# Substitutions in a minibinder against a Halomonas HEPN protein

The target is a HEPN AbiU2-like domain-containing protein from Halomonas, possibly just one domain of it. The site is a largely helical surface mixing hydrophobic and charged side chains, and the binder is a 68-residue minibinder.

Target sequence: MKATLETFKKEAERANSKGNECTQALMNMGLFYLLAENDIQAVKIDALTHPDEWKRKLSLRIILLTIYEWDMGKVAGRNLKTLLSRSSVPEELQNELFESLRTLKKAQRKAAKILHQPRNSVIAHRDANALAQVKTIESLNAKEVFGAAEDFYASSDRFMGAFSKVLLQAGSLHGLFAFMLNKKKA

Starting binder: DDDDAEDAEFIRIIRILFGPDFADAFLASLAAADADSEDAKGTLRQRFRRFYDRNLPLYFYFKPFGNQ

Modelled complex:
Amino acid sequence: MKATLETFKKEAERANSKGNECTQALMNMGLFYLLAENDIQAVKIDALTHPDEWKRKLSLRIILLTIYEWDMGKVAGRNLKTLLSRSSVPEELQNELFESLRTLKKAQRKAAKILHQPRNSVIAHRDANALAQVKTIESLNAKEVFGAAEDFYASSDRFMGAFSKVLLQAGSLHGLFAFMLNKKKA
Amino acid sequence: DDDDAEDAEFIRIIRILFGPDFADAFLASLAAADADSEDAKGTLRQRFRRFYDRNLPLYFYFKPFGNQ
Repeated sequence: MKATLETFKKEAERANSKGNECTQALMNMGLFYLLAENDIQAVKIDALTHPDEWKRKLSLRIILLTIYEWDMGKVAGRNLKTLLSRSSVPEELQNELFESLRTLKKAQRKAAKILHQPRNSVIAHRDANALAQVKTIESLNAKEVFGAAEDFYASSDRFMGAFSKVLLQAGSLHGLFAFMLNKKKA
Repeated sequence: DDDDAEDAEFIRIIRILFGPDFADAFLASLAAADADSEDAKGTLRQRFRRFYDRNLPLYFYFKPFGNQ
């Protein structure tokens, strides 16, 4: 996890220094996804198994907010579609990428619905009433949060498949993706 | 409310979050556990936590990278 994120960070820094706008946008998208995955990876065992129910609920909140904060505008940027249309990436792969981003958006909307249920409304507003925030955390429904996580993981499989093909066609990080696709991590 | 349904849902979520291979290894460990051993004790949640801790989460599950 951390090694993969560090590699993407380094390649994003190279893309920024070289001025290739399409690669910059793609690396930014990859980093947004990897940060979300890293946050969920960090807490998912505690959300399921921590002996303290309060710590399970806090971990569930982190998962829920991580999915909720997935924003296609932030991930894709304002002009990614235009940048890709000028690239060497086949239109079919471009469409596959954007469709996968829409499925991730659906998972984000499910998380938003959970956050905006009447019993959870204080989480979404972040008002100053700390007791209300504590009570909202205590009321989180694990089954609902894991349902949103399921949708996010199902959508992320499509996204990373499409995203990796687009990166290969854009001539970026070929060695990195070949390494990742061909090796199992222990 | 059905305990079997809750366990099935727990296993389904493990498979989603940790991948099918890790989930199958956990299920195999449950089937292999001696009824008198420490591995057979506790709730399914507690047993999964011990399995996870013993097998160390060096497996980073990234669905799109094929580590299934």

All structures and binding changes here are computed, not measured. Each trial alters the working design, the best binder so far.

## Trial 1: Y52V

Problem: Does Y52V compromise binding relative to the starting design?

Solution: Yes, predicted binding weakens. Tyr52, in the binder's third helix, rests against target Ile45. Valine may be too short to replace that ring, but the variant has no reliable placement to inspect. Tyr52 stays.

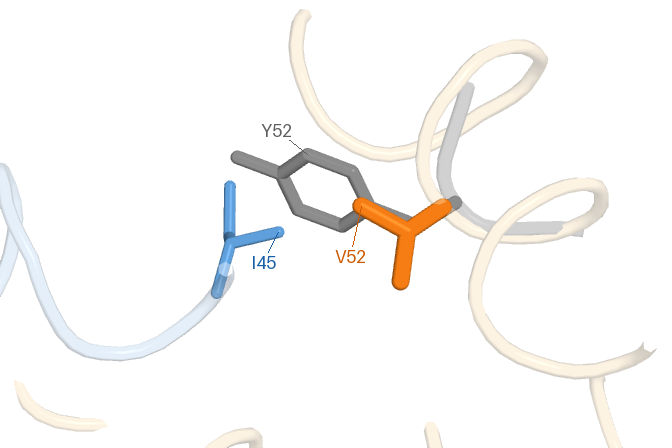
Y52V beside target Ile45, with the old side chain gray, the new one orange and target residues blue. Dashes in these pictures mark polar contacts in a single prediction; the discussion ignores those that don't recur across predictions.

## Trial 2: P57H

Problem: Should P57H be avoided?

Solution: No, it boosts predicted binding. Neither residue at this third-helix position touches the target consistently, so contacts do not explain the gain. Removing a proline may let the helix form more regularly. His57 joins the working design.

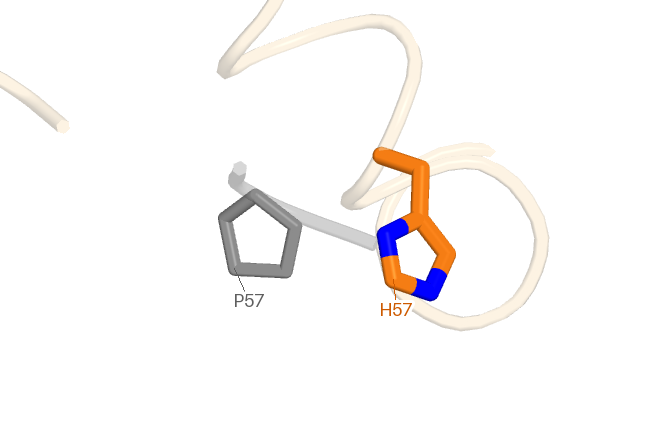
P57H, with the old binder overlaid on the new pose and no target residue near enough to draw.

## Trial 3: R49H

Problem: Is binding lost with R49H?

Solution: Yes, modelled binding declines. In the third helix, histidine keeps arginine's contact with target Ile45 and hydrogen bond to Thr49, but loses the salt bridge to Asp46. Being shorter and mostly neutral, it probably cannot supply the charge this spot favors. Arg49 stays.

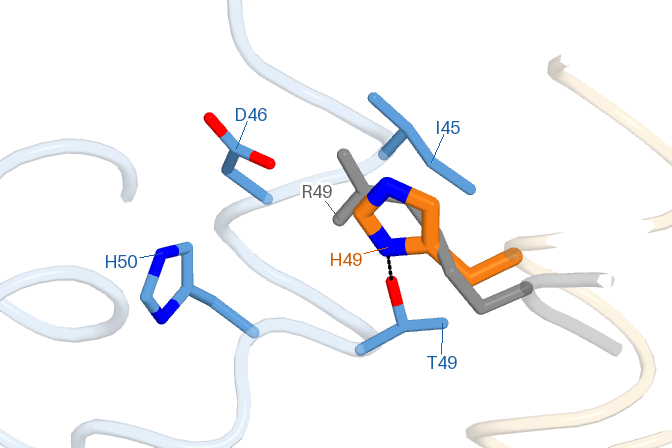
R49H with target Ile45, Asp46, Thr49 and His50.

## Trial 4: Y52H

Problem: Does Y52H compromise binding relative to the working design?

Solution: No, the predictions roughly match. Histidine still meets target Ile45, though binder Arg49 no longer does. A smaller polar ring seems adequate here, but with no gain, Tyr52 remains.

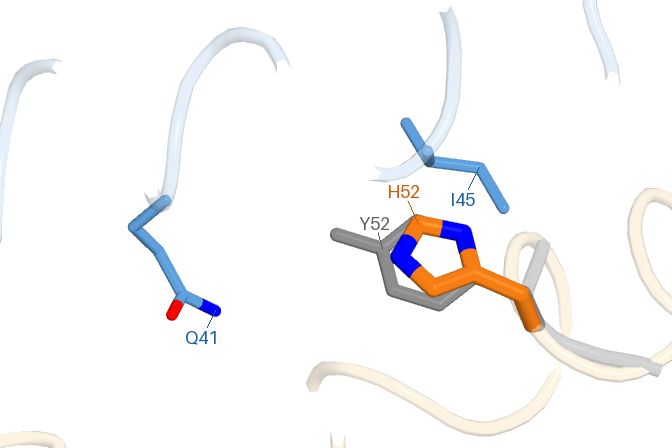
Y52H with target Gln41 and Ile45.

## Trial 5: F18Q

Problem: Should F18Q be avoided?

Solution: Yes, predicted binding drops sharply. Phe18, in the binder's first helix, lies against target Lys44 and Ile45, and the variant cannot be placed with confidence. A polar amide is probably a poor cover for isoleucine and lysine's hydrocarbon stem. Phe18 is kept.

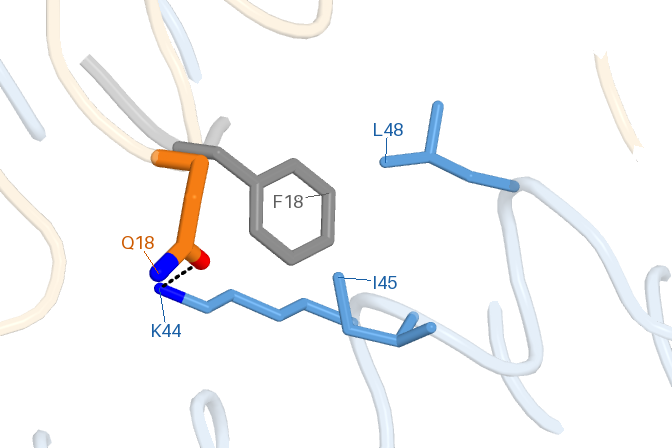
F18Q with target Lys44, Ile45 and Leu48.

## Trial 6: F48H

Problem: Is binding lost with F48H?

Solution: Yes, computed binding falls steeply. Phe48, in the third helix, covers target Ile45, Leu48 and Thr49, whereas histidine yields no dependable arrangement. This largely nonpolar patch seems to need a large hydrophobic partner, so Phe48 stays.

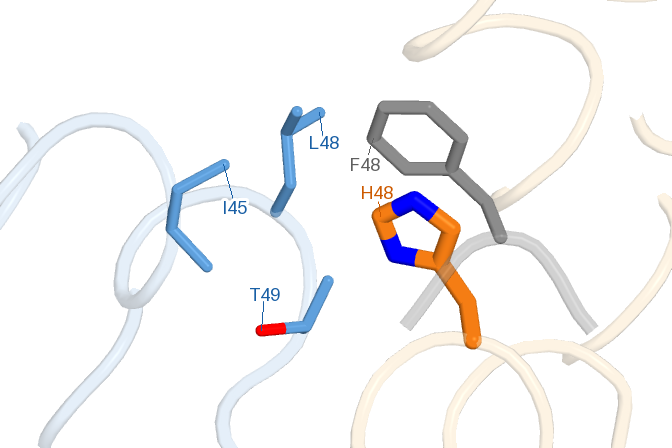
F48H with target Ile45, Leu48 and Thr49.

## Trial 7: L17R

Problem: Does L17R compromise binding?

Solution: Yes, severely in the prediction. Leu17, in the first helix, nestles against target Phe146 and Tyr153 while its backbone hydrogen-bonds to Lys44. The variant's position is uncertain, but burying a long, charged side chain here is likely costly. Leu17 remains.

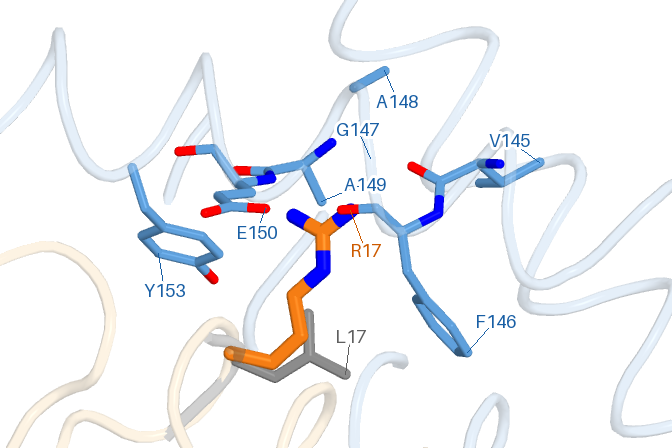
L17R overlaid on the earlier pose, with target residues including Phe146, Glu150 and Tyr153.

## Trial 8: F65M

Problem: Should F65M be avoided?

Solution: Not necessarily; it is predicted to be neutral. Phe65, late in the third helix, touches target Met160 and Met180, while methionine reaches target Met1 instead. Those particular contacts therefore look dispensable. The working design is unchanged.

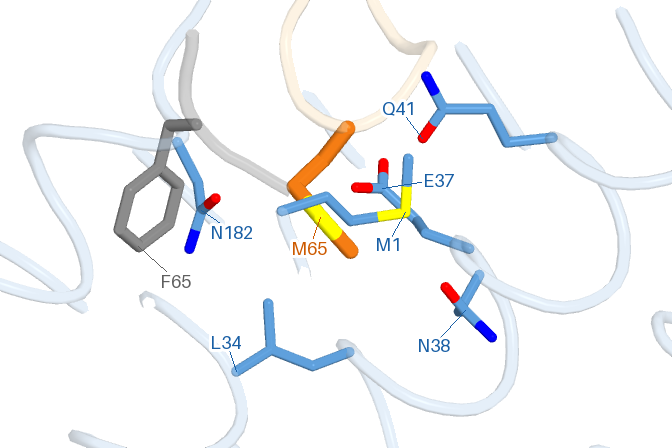
F65M, with the old binder overlaid on the new pose, near target residues including Met1, Leu34 and Glu37.

## Trial 9: Y52W

Problem: Is binding lost with Y52W?

Solution: Yes, predicted binding declines. Tryptophan still touches target Ile45, but the binder shifts. Its Arg12 loses a salt bridge to target Glu150, Phe48 leaves target Leu48, and Phe65 leaves target Met180. The double ring may be too bulky, and Tyr52 stays.

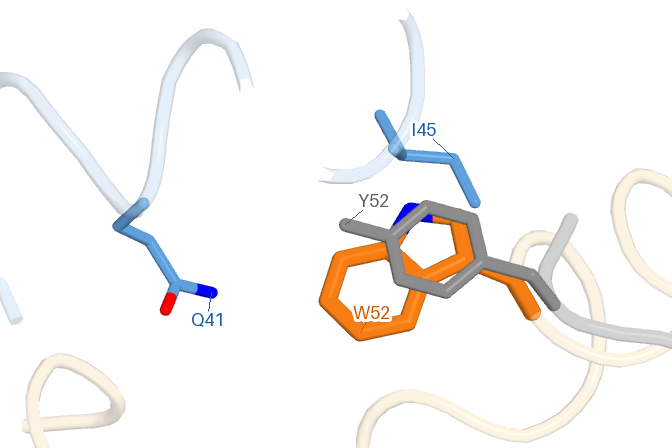
Y52W with target Gln41 and Ile45.

## Trial 10: Y52F

Problem: Does Y52F compromise binding?

Solution: Yes, modelled binding is weaker. Contact with target Ile45 survives, while binder Phe48 and Phe65 part from target Leu48 and Met180, respectively. Phenylalanine lacks only tyrosine's hydroxyl, so together with histidine's result this suggests that a polar group on a single ring helps. Tyr52 is retained.

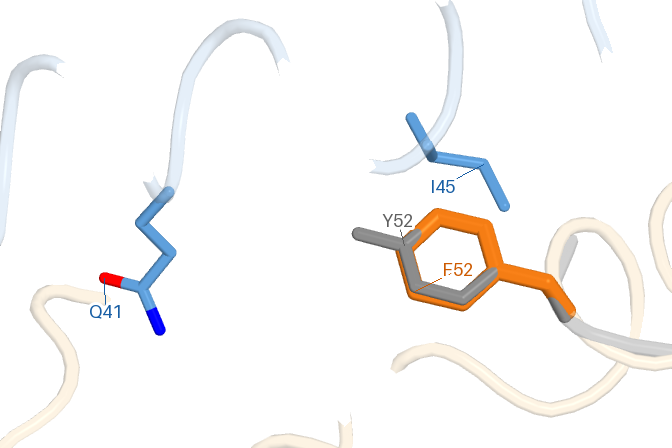
Y52F with target Gln41 and Ile45.

## Trial 11: F65Y

Problem: Should F65Y be avoided?

Solution: Not necessarily; predicted binding holds level. Tyrosine keeps target Met160 and trades Met180 for Tyr33, Leu34 and Glu37. The position appears tolerant, and its new neighbors bring no advantage. Phe65 stays.

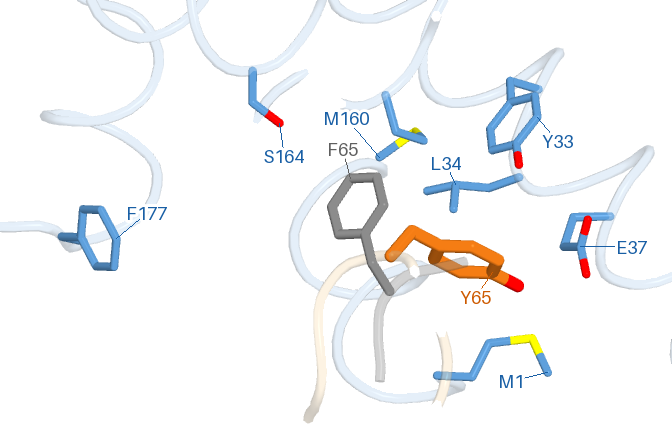
F65Y with target residues including Tyr33, Leu34, Glu37 and Met160.

## Trial 12: F48L

Problem: Is binding lost with F48L?

Solution: Yes, computed binding declines. Leucine reaches the same target residues as phenylalanine, Ile45, Leu48 and Thr49, but the binder moves and its Phe65 loses target Met180. The milder penalty compared with histidine suggests that hydrophobicity matters and that the broad ring fills the space best. Phe48 remains.

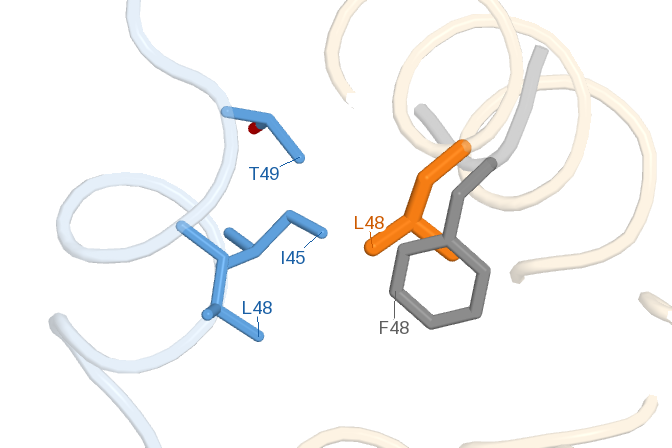
F48L with target Ile45, Leu48 and Thr49.

## Trial 13: I13K

Problem: Does I13K compromise binding?

Solution: No, it is a predicted improvement. In the first helix, lysine keeps isoleucine's contacts with target Leu48 and Phe146, plausibly using its hydrocarbon stem while its charge stays in water. Binder Ile16 gains target Phe146 and Ala149, and binder Phe18 gains target Leu48.

Closer seating of this helix may explain the benefit. The Phe48 and Phe65 contacts lost with Y52F vanish here too, so their loss need not be harmful. Lys13 is carried forward alongside His57.

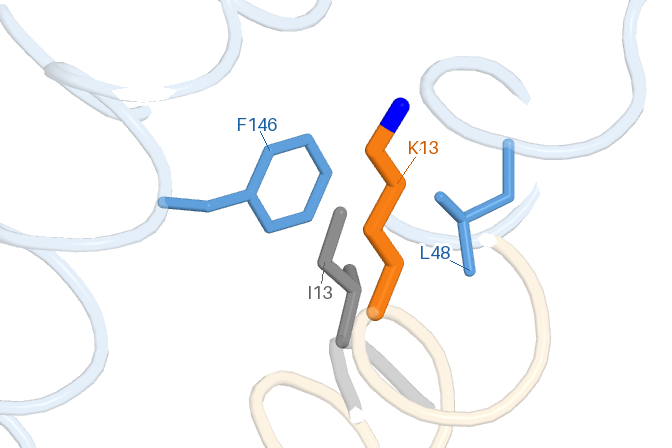
I13K with target Leu48 and Phe146.

## Trial 14: L17Q

Problem: Should L17Q be avoided?

Solution: Yes, predicted binding drops heavily. Leu17 now touches target Lys44, Leu48 and Phe146, and glutamine leaves the binder without a credible placement. Since a neutral amide fares poorly just as arginine does, the trouble is probably polarity in general. Leu17 stays.

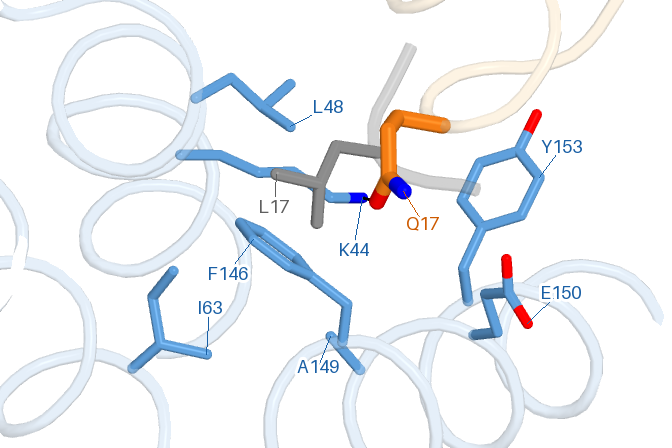
L17Q with target residues including Lys44, Leu48, Phe146 and Tyr153.

## Trial 15: Y52H

Problem: Is binding lost with Y52H now that the binder carries Lys13?

Solution: No, it is preserved in the prediction. The binder shifts, yet histidine holds tyrosine's contact with target Ile45. The two polar rings again seem interchangeable, and Tyr52 is kept.

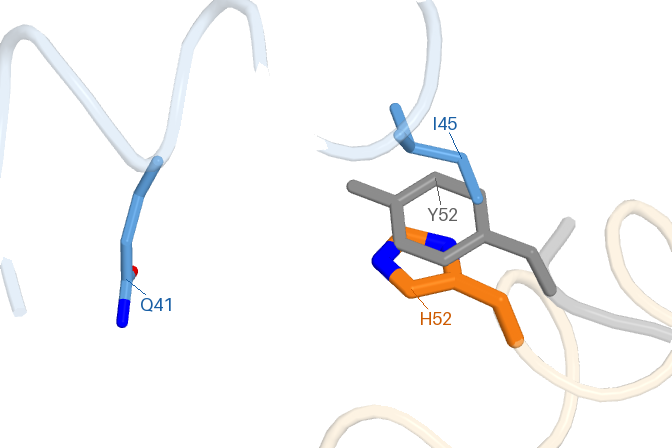
Y52H in the Lys13 design, with target Gln41 and Ile45.

## Trial 16: S29L

Problem: Does S29L compromise binding?

Solution: Yes, predicted binding weakens. Neither residue at this second-helix position has a lasting target contact. The binder repositions and its Phe65 gains target Met160, which does not explain the decline. Ser29 remains.

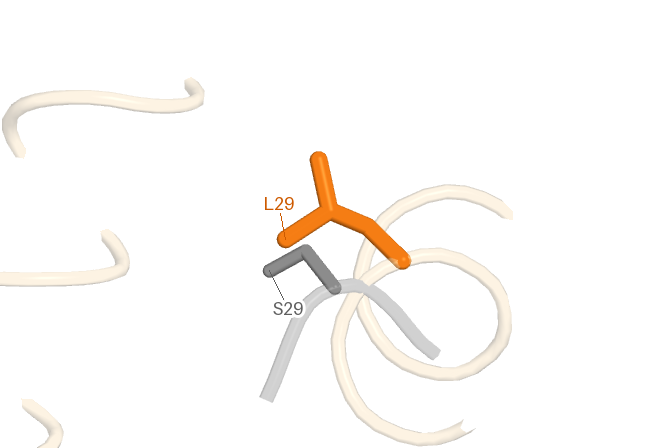
S29L, with no target residue near enough to draw.

## Trial 17: P64L

Problem: Should P64L be avoided?

Solution: No, it boosts predicted binding greatly. Pro64, late in the third helix, only grazes target Leu181, whereas leucine settles among Tyr33, Leu34, Met160 and Met180. Filling this hydrophobic patch probably drives the gain, perhaps aided by restoring the backbone hydrogen-bond donor that proline lacks.

As the binder shifts, its Leu17 gains target Ile63 and Tyr153, and its Tyr52 hydrogen-bonds to the backbone of target Gln41. The salt bridge from binder Arg12 to target Glu150 is lost. Leu64 enters the working design.

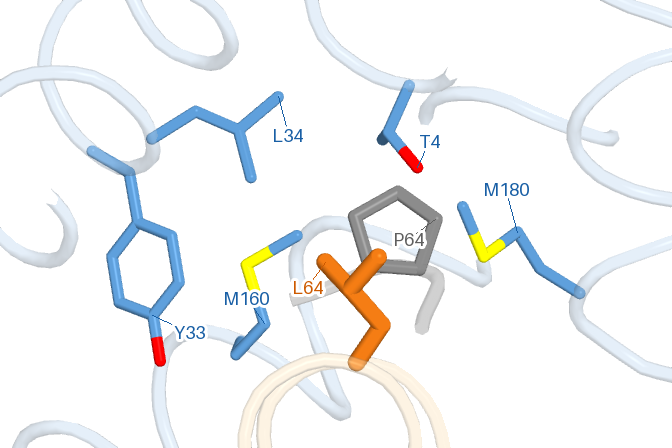
P64L, with the old binder overlaid on the new pose, among target Thr4, Tyr33, Leu34, Met160 and Met180.

## Trial 18: Y52H

Problem: Is binding lost with Y52H now that the binder carries Leu64?

Solution: No, modelled binding is about the same. Histidine keeps the contact with target Ile45 and a hydrogen bond to Gln41, giving up only the bond to that residue's backbone. Its ring nitrogen apparently stands in for the hydroxyl. Tyr52 stays.

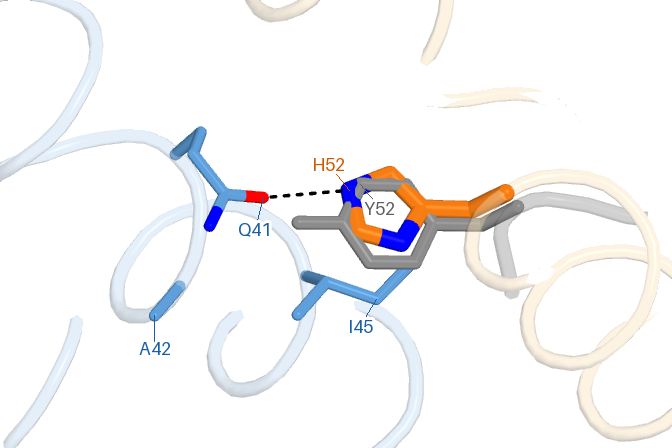
Y52H in the Leu64 design, with target Gln41, Ala42 and Ile45.

## The final design: I13K/P57H/P64L

The best design overall carries I13K/P57H/P64L. Its interface is modelled with confidence, and it is predicted to bind far better than the starting design.

Final binder: DDDDAEDAEFIRKIRILFGPDFADAFLASLAAADADSEDAKGTLRQRFRRFYDRNLHLYFYFKLFGNQ

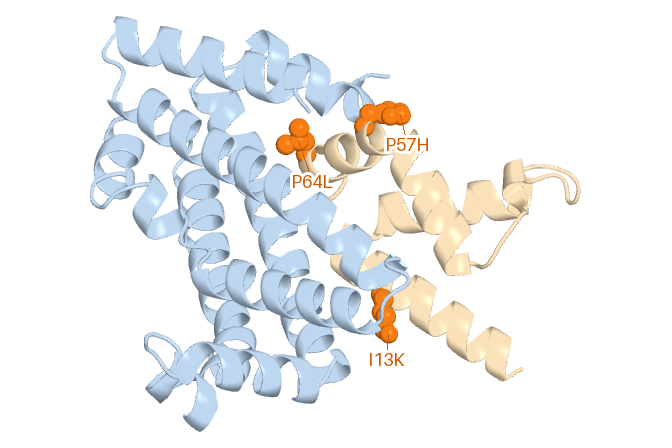
The final complex, with the target pale blue, the binder pale orange and the side chains of I13K/P57H/P64L as orange spheres.

## What this target wants from a binder

The predictions favor hydrophobic side chains in two regions. In one, binder Leu17, Phe18 and Phe48 cover the surface formed by target Lys44, Ile45, Leu48, Thr49, Phe146 and Tyr153. In the other, binder Leu64 fills the patch of target Tyr33, Leu34, Met160 and Met180.

Around these, they favor binder Arg49 paired with target Asp46, and tyrosine or histidine at binder position 52, beside target Gln41 and Ile45. In the binder, lysine does better than isoleucine at position 13, and histidine better than proline at 57, while 65 accepts phenylalanine, methionine or tyrosine.

The predictions weigh most heavily against the polar replacements tried at binder positions 17, 18 and 48. They also discourage leucine at 29 or 48, histidine at 49, and valine, phenylalanine or tryptophan at 52.